# Minibinder edits against Babesia ovis phytoene synthase

The target is a putative phytoene synthase from Babesia ovis, and the sequence used may represent one domain of it.

Target sequence: MRIIGISSDEQIALGYVTNRSKYLLERLKAVEAMFNENVHRGIHELALTFKTMIYSILSCYKLVFGSVDANLRCHMRKTVFQFLAILKQSIETAPKSQLLPKHLAEIKQEMQEISHSFETFGLSFAPLLQEVFAT

The binder is an 84-residue minibinder with four helices.

Starting sequence: SSEELIALVVALQKRIVRLQKKIFVKSGKKFDPIEELFDEDSDDPEIEALKKELKSTMEKEAAVFKAAKDEGLAEEATEALSSV

The site is almost entirely helical. One stretch of the target runs from E45 through T52, Y55 and C60 to L63 and V64, while another presents D9, I12, Y16, N19 and R20. All structures and outcomes here come from computation, not from binding measurements. Each mutant is built on, and compared with, the incumbent, meaning the best binder design so far.

## L81→K

With L81→K, the modelled interaction gets much weaker. L81, on binder helix 4, rests against target R20, whereas the mutant cannot be placed reliably. Replacing a hydrophobic contact with a positive charge beside an arginine is a plausible cause. The starting design remains the incumbent.

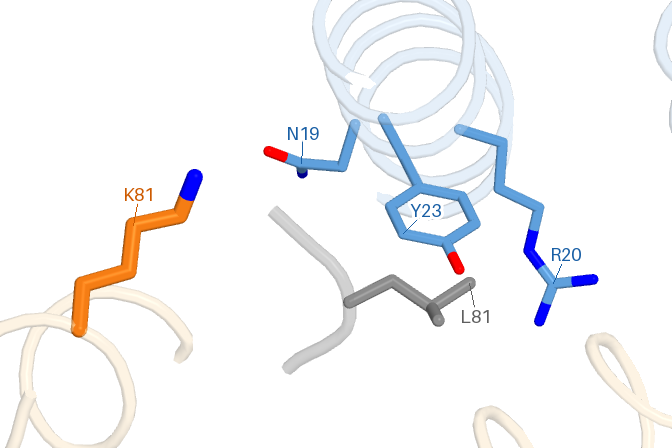
L81→K laid onto the earlier design's pose, with the old side chain gray, the new one orange, and target N19, R20 and Y23 blue. The close-ups each come from a single predicted structure, whose polar contacts are dashed; the description keeps to bonds found in a majority of the models.

## D32→K

D32→K outperforms the incumbent in silico and is carried forward. In the binder loop after helix 1, D32 only grazes target Y55 and F121. K32 hydrogen-bonds to target Y55 through its backbone, and binder F31 gains contact with target I114. Since the new bond does not use the lysine's charge, the benefit may lie in how the loop settles.

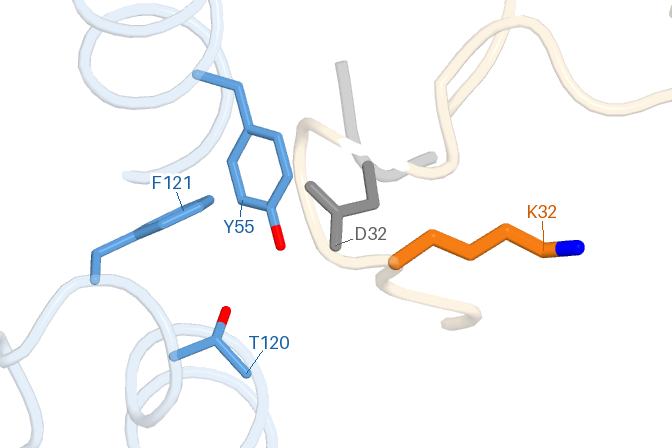
D32→K with target Y55, T120 and F121.

## K21→Y/K32→R

K21→Y/K32→R underperforms by a wide margin in silico and is dropped. K21, on binder helix 1, forms a salt bridge with target E45 and lies against target L48, while binder K32 makes its backbone bond to target Y55. The mutant has no dependable binding geometry. Tyrosine cannot supply the salt bridge, which makes it a reasonable suspect, but the edits are not separated.

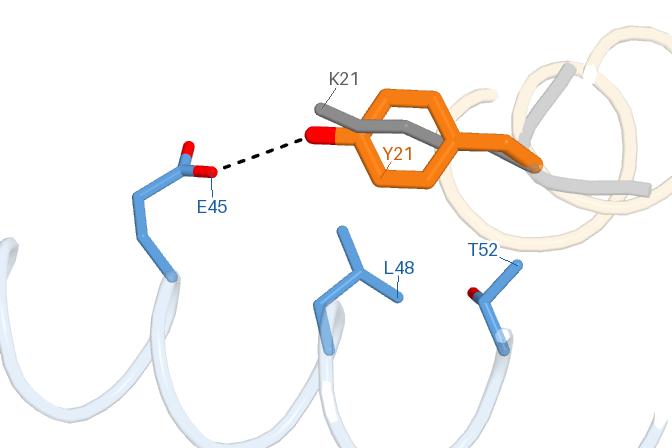
K21→Y with target E45, L48 and T52.

## I16→Y/Q20→E

The modelled interaction gets far weaker with I16→Y/Q20→E, so neither edit stays. On binder helix 1, I16 contacts target C60, and Q20 contacts target T52 and Y55. The mutant's placement is too uncertain to read. A bulky ring may crowd the first spot, or a carboxylate may be costly to bury at the second.

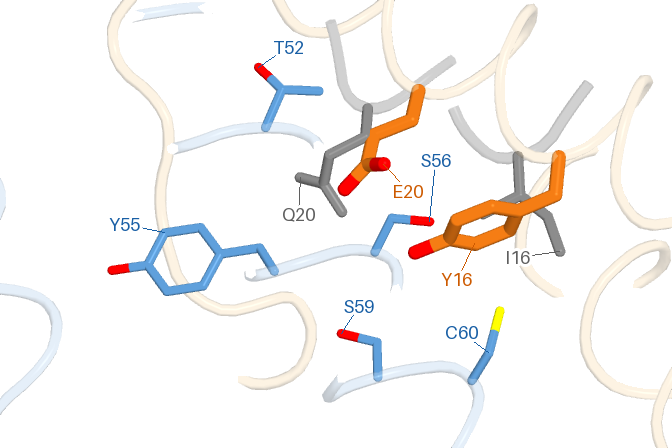
I16→Y/Q20→E with target T52, Y55, S56, S59 and C60.

## T78→I

T78→I greatly underperforms the incumbent in silico and is discarded. T78, on binder helix 4, sits against target G15 and Y16, and its backbone hydrogen-bonds to target N19. No trustworthy complex emerges with isoleucine. Helices can approach closely over a glycine, so the larger side chain may not fit; losing the hydroxyl could also matter.

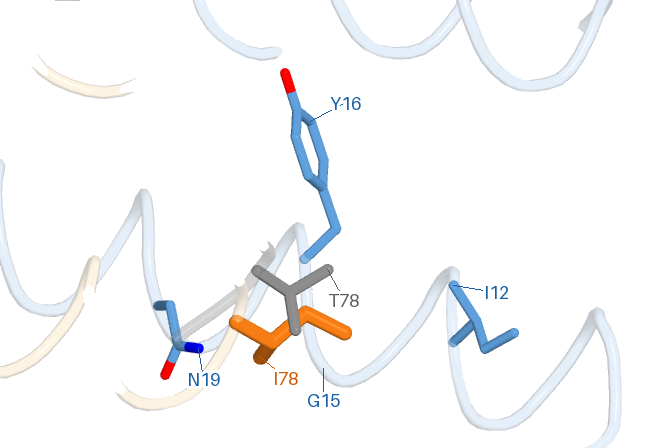
T78→I with target I12, G15, Y16 and N19.

## M58→L

M58→L makes the modelled interaction much weaker, and methionine stays. At this position on binder helix 3, both side chains touch target S59, C60 and L63. Elsewhere, a hydrogen bond from binder E61 to target Y16 disappears. The contacts do not readily explain so large a drop, though flexible methionine may fit where branched leucine cannot.

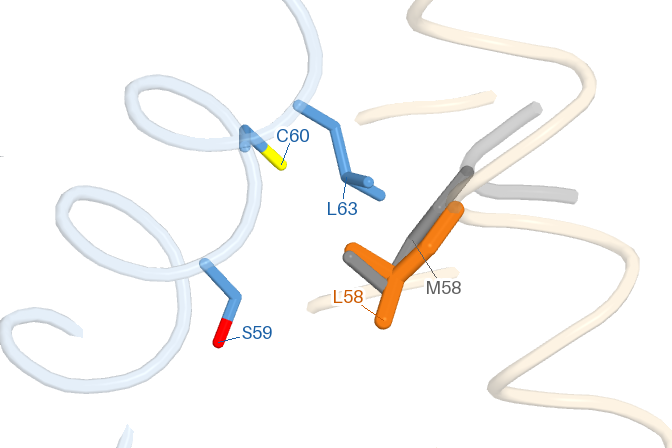
M58→L with target S59, C60 and L63.

## K69→R/E79→L

In silico, K69→R/E79→L underperforms heavily and is set aside. K69, on binder helix 3, pairs with target D9 and leans on target I12; E79, on helix 4, only skims target N19. The mutant yields no reliable arrangement. Arginine keeps the charge but alters its geometry, and leucine removes a peripheral charge, so either could contribute.

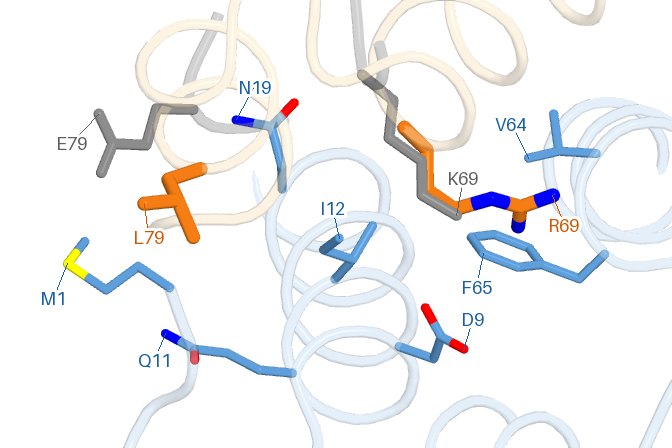
K69→R/E79→L with nearby target residues, including D9, I12 and N19.

## Q20→I/K21→R

The modelled interaction gets stronger with Q20→I/K21→R, which becomes the incumbent. On binder helix 1, I20 retains the contacts with target T52 and Y55 and adds S56. Binder R21 preserves the salt bridge to target E45 and the contact with L48.

Binder I34 gains backbone hydrogen bonds to target Y55 and S117, and binder F38 reaches Y55. Hydrogen bonds from binder Q13 and E61 to target Y16, and from binder K32 to target Y55, are lost. A hydrophobic side chain beside a retained positive charge appears to suit this patch, though neither edit can be credited alone.

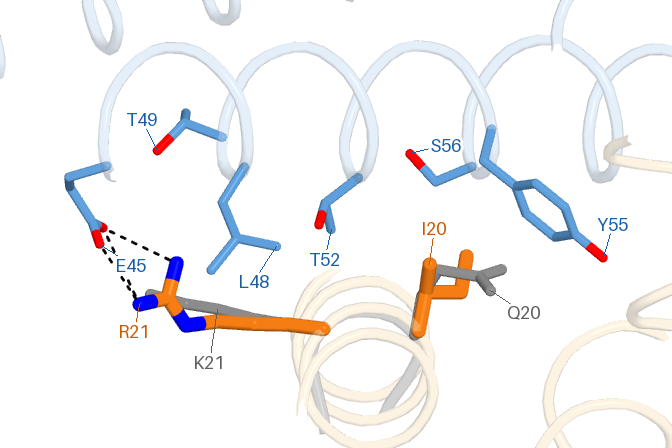
Q20→I/K21→R with target E45, L48, T49, T52, Y55 and S56.

## E61→Y/S82→D

E61→Y/S82→D outperforms in silico and takes over as incumbent. E61, on binder helix 3, has only marginal contact with target Y16, C60 and V64, whereas Y61 lies against C60 and V64. On binder helix 4, D82 touches target N19 just as serine does.

Binder Q13 regains its bond to target Y16. Binder F31 trades target E113 for Y55 and F118, while binder I34 loses target S117 and F118. Covering a nonpolar patch with an aromatic ring is a plausible explanation, but the tyrosine edit is not tested alone.

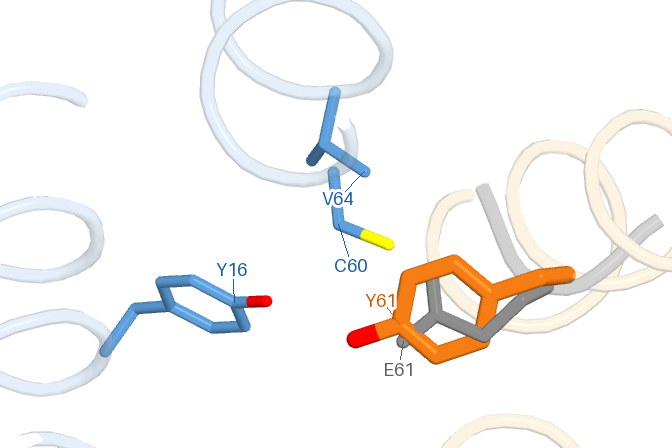
E61→Y with target Y16, C60 and V64.

## L37→I/M58→P

With L37→I/M58→P, the modelled interaction gets weaker and the incumbent stands. Position 37, on binder helix 2, loses its faint contact with target Y55. Binder M58 meets target S59 and L63, but proline scarcely reaches L63 and may distort helix 3. Contacts also shift elsewhere: binder F24 moves from target T52 to L48, and binder Q13 loses its bond to target R20. Either edit could share the blame.

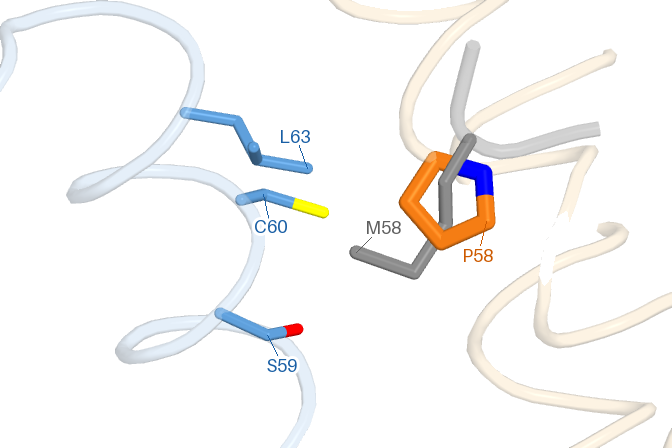
M58→P with target S59, C60 and L63.

## F24→L/E75→Y

F24→L/E75→Y leaves the modelled interaction about level and is not adopted. On binder helix 1, leucine keeps phenylalanine's contacts with target K51, T52 and Y55. On helix 4, Y75 engages target S7, Q11 and I12, where glutamate merely brushes S7. Some packing is added elsewhere, but binder I34 loses its bond to target Y55, and binder E35 its salt bridge to target K62. Gains and losses may cancel.

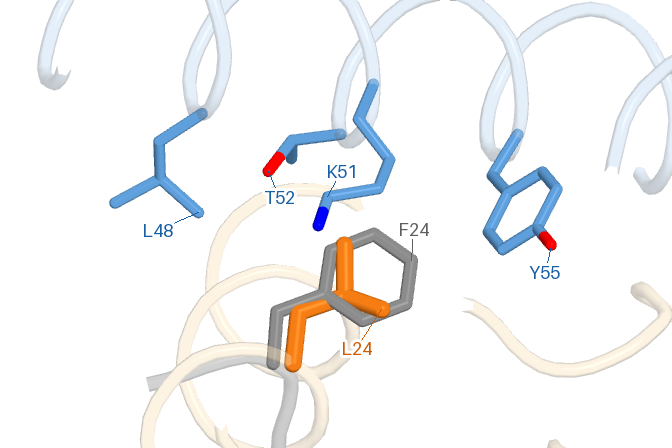
F24→L with target L48, K51, T52 and Y55.

## F65→Y

F65→Y underperforms in silico and is not kept. This ring on binder helix 3 still touches target V64 and the target's own F65, but exchanges target I12 for Y16. Binder Y61 gains a hydrogen bond to target Y16, while binder F31 loses target S117 and F118. The added hydroxyl probably suits this hydrophobic cluster poorly.

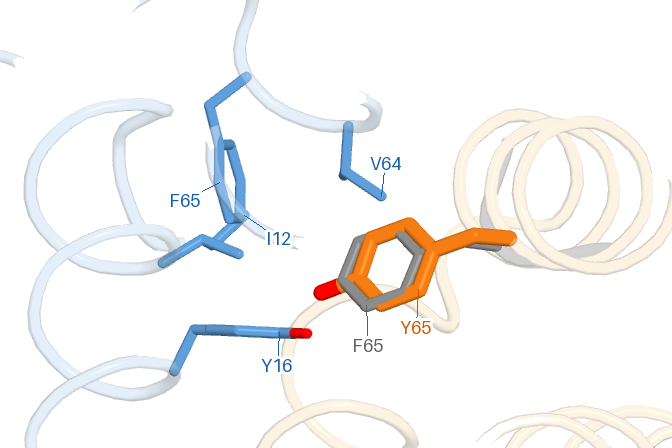
Binder F65→Y with target I12, Y16, V64 and F65.

## F65→Y/A74→P

F65→Y/A74→P makes the modelled interaction weaker, leaving the incumbent in place. Binder Y65 again swaps target I12 for Y16, and proline on helix 4 loses alanine's contact with I12. The salt bridge from binder K69 to target D9 also goes. Because F65→Y underperforms alone in silico, proline's own cost is unclear.

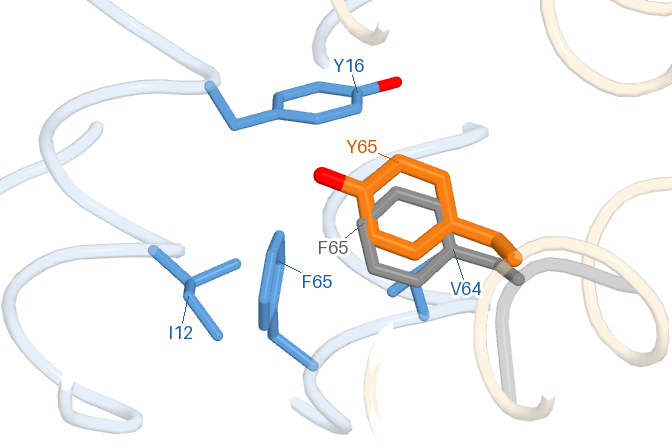
Binder F65→Y among target I12, Y16, V64 and F65.

## Q13→R/D82→A

The modelled interaction gets far weaker with Q13→R/D82→A, and both edits are dropped. Q13, on binder helix 1, hydrogen-bonds to target Y16 and R20. Arginine keeps the Y16 bond and reaches target S56 and C60, but replaces the R20 bond with a close approach of like charges. Binder A82 still touches target N19, while binder V84 loses its backbone bond to R20. Repulsion plausibly outweighs the added contacts, although removing aspartate may also contribute.

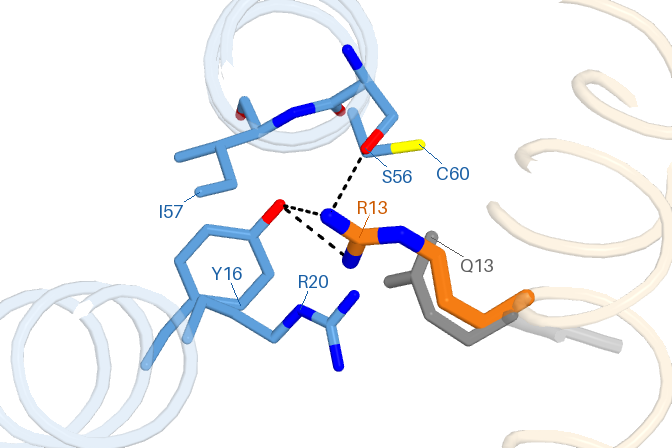
Q13→R with target Y16, R20, S56, I57 and C60.

## Y61→Q/V84→Q

Y61→Q/V84→Q underperforms the incumbent in silico and is rejected. Binder Q61 hardly reaches target C60 and loses V64, while the binder's terminal residue 84 keeps its backbone bond to target R20. Binder F31 loses target S117 and F118, and binder E35 exchanges its salt bridge to target K62 for a hydrogen bond to T120. This fits a preference for a ring at position 61 without isolating it.

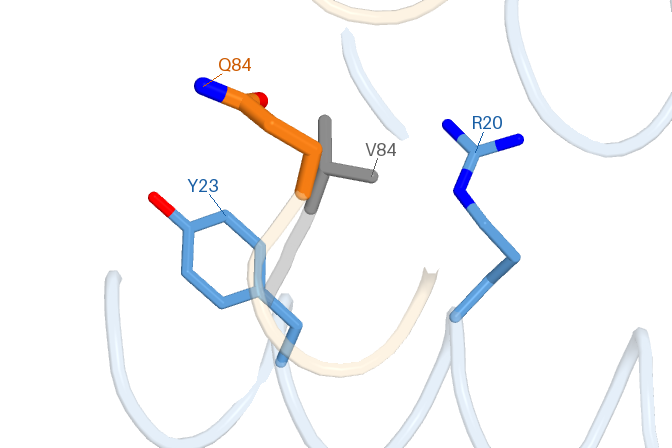
V84→Q with target R20 and Y23.

## S83→G

S83→G roughly matches the incumbent in silico, so serine stays. At the end of binder helix 4, either residue makes only glancing contact with target Y23, suggesting that this side chain contributes little.

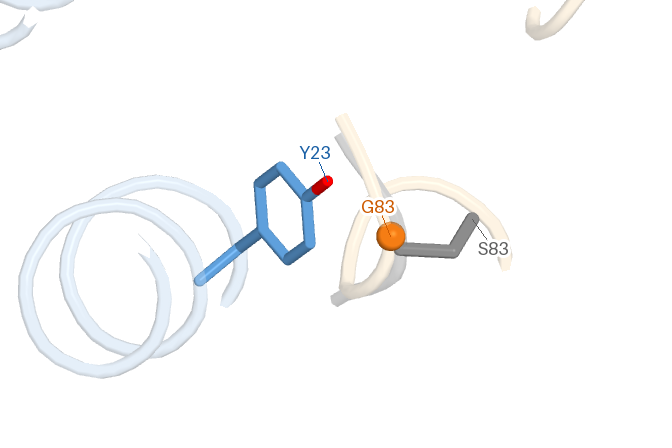
S83→G with target Y23.

## D32→K/Q20→I/K21→R/E61→Y/S82→D

The best design overall is the E61→Y/S82→D mutant, which also carries D32→K and Q20→I/K21→R. It far outperforms the starting design in silico, and its interface is predicted with confidence.

Final sequence: SSEELIALVVALQKRIVRLIRKIFVKSGKKFKPIEELFDEDSDDPEIEALKKELKSTMEKYAAVFKAAKDEGLAEEATEALDSV

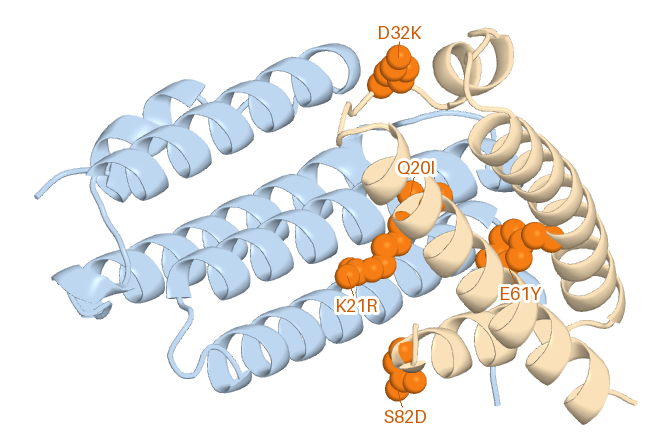
The final complex, with the target pale blue, the binder pale orange, and side chains that differ from the start as orange spheres.

The predictions favor nonpolar coverage of the target from T52 to V64, supplied by binder I16, I20, F24, M58, Y61 and F65. Single edits support methionine over leucine at 58 and phenylalanine over tyrosine at 65. Support for isoleucine at 20 and tyrosine at 61 comes from paired edits, as does the apparent tolerance of leucine at 24. In the binder loop, lysine is preferred to aspartate at 32, beside an F31 that contacts target Y55, S117, F118 and F121.

Around this core, the favored designs keep positive side chains at binder 21 and 69 for target E45 and D9, a neutral hydrogen-bonding Q13 and hydrophobic L81 beside target R20, and a compact T78 over target G15. The predictions argue against positive charge near target R20 and isoleucine at binder 78. Less directly, they disfavor tyrosine at binder 16 or 21, glutamate at 20, and proline at helical contact positions.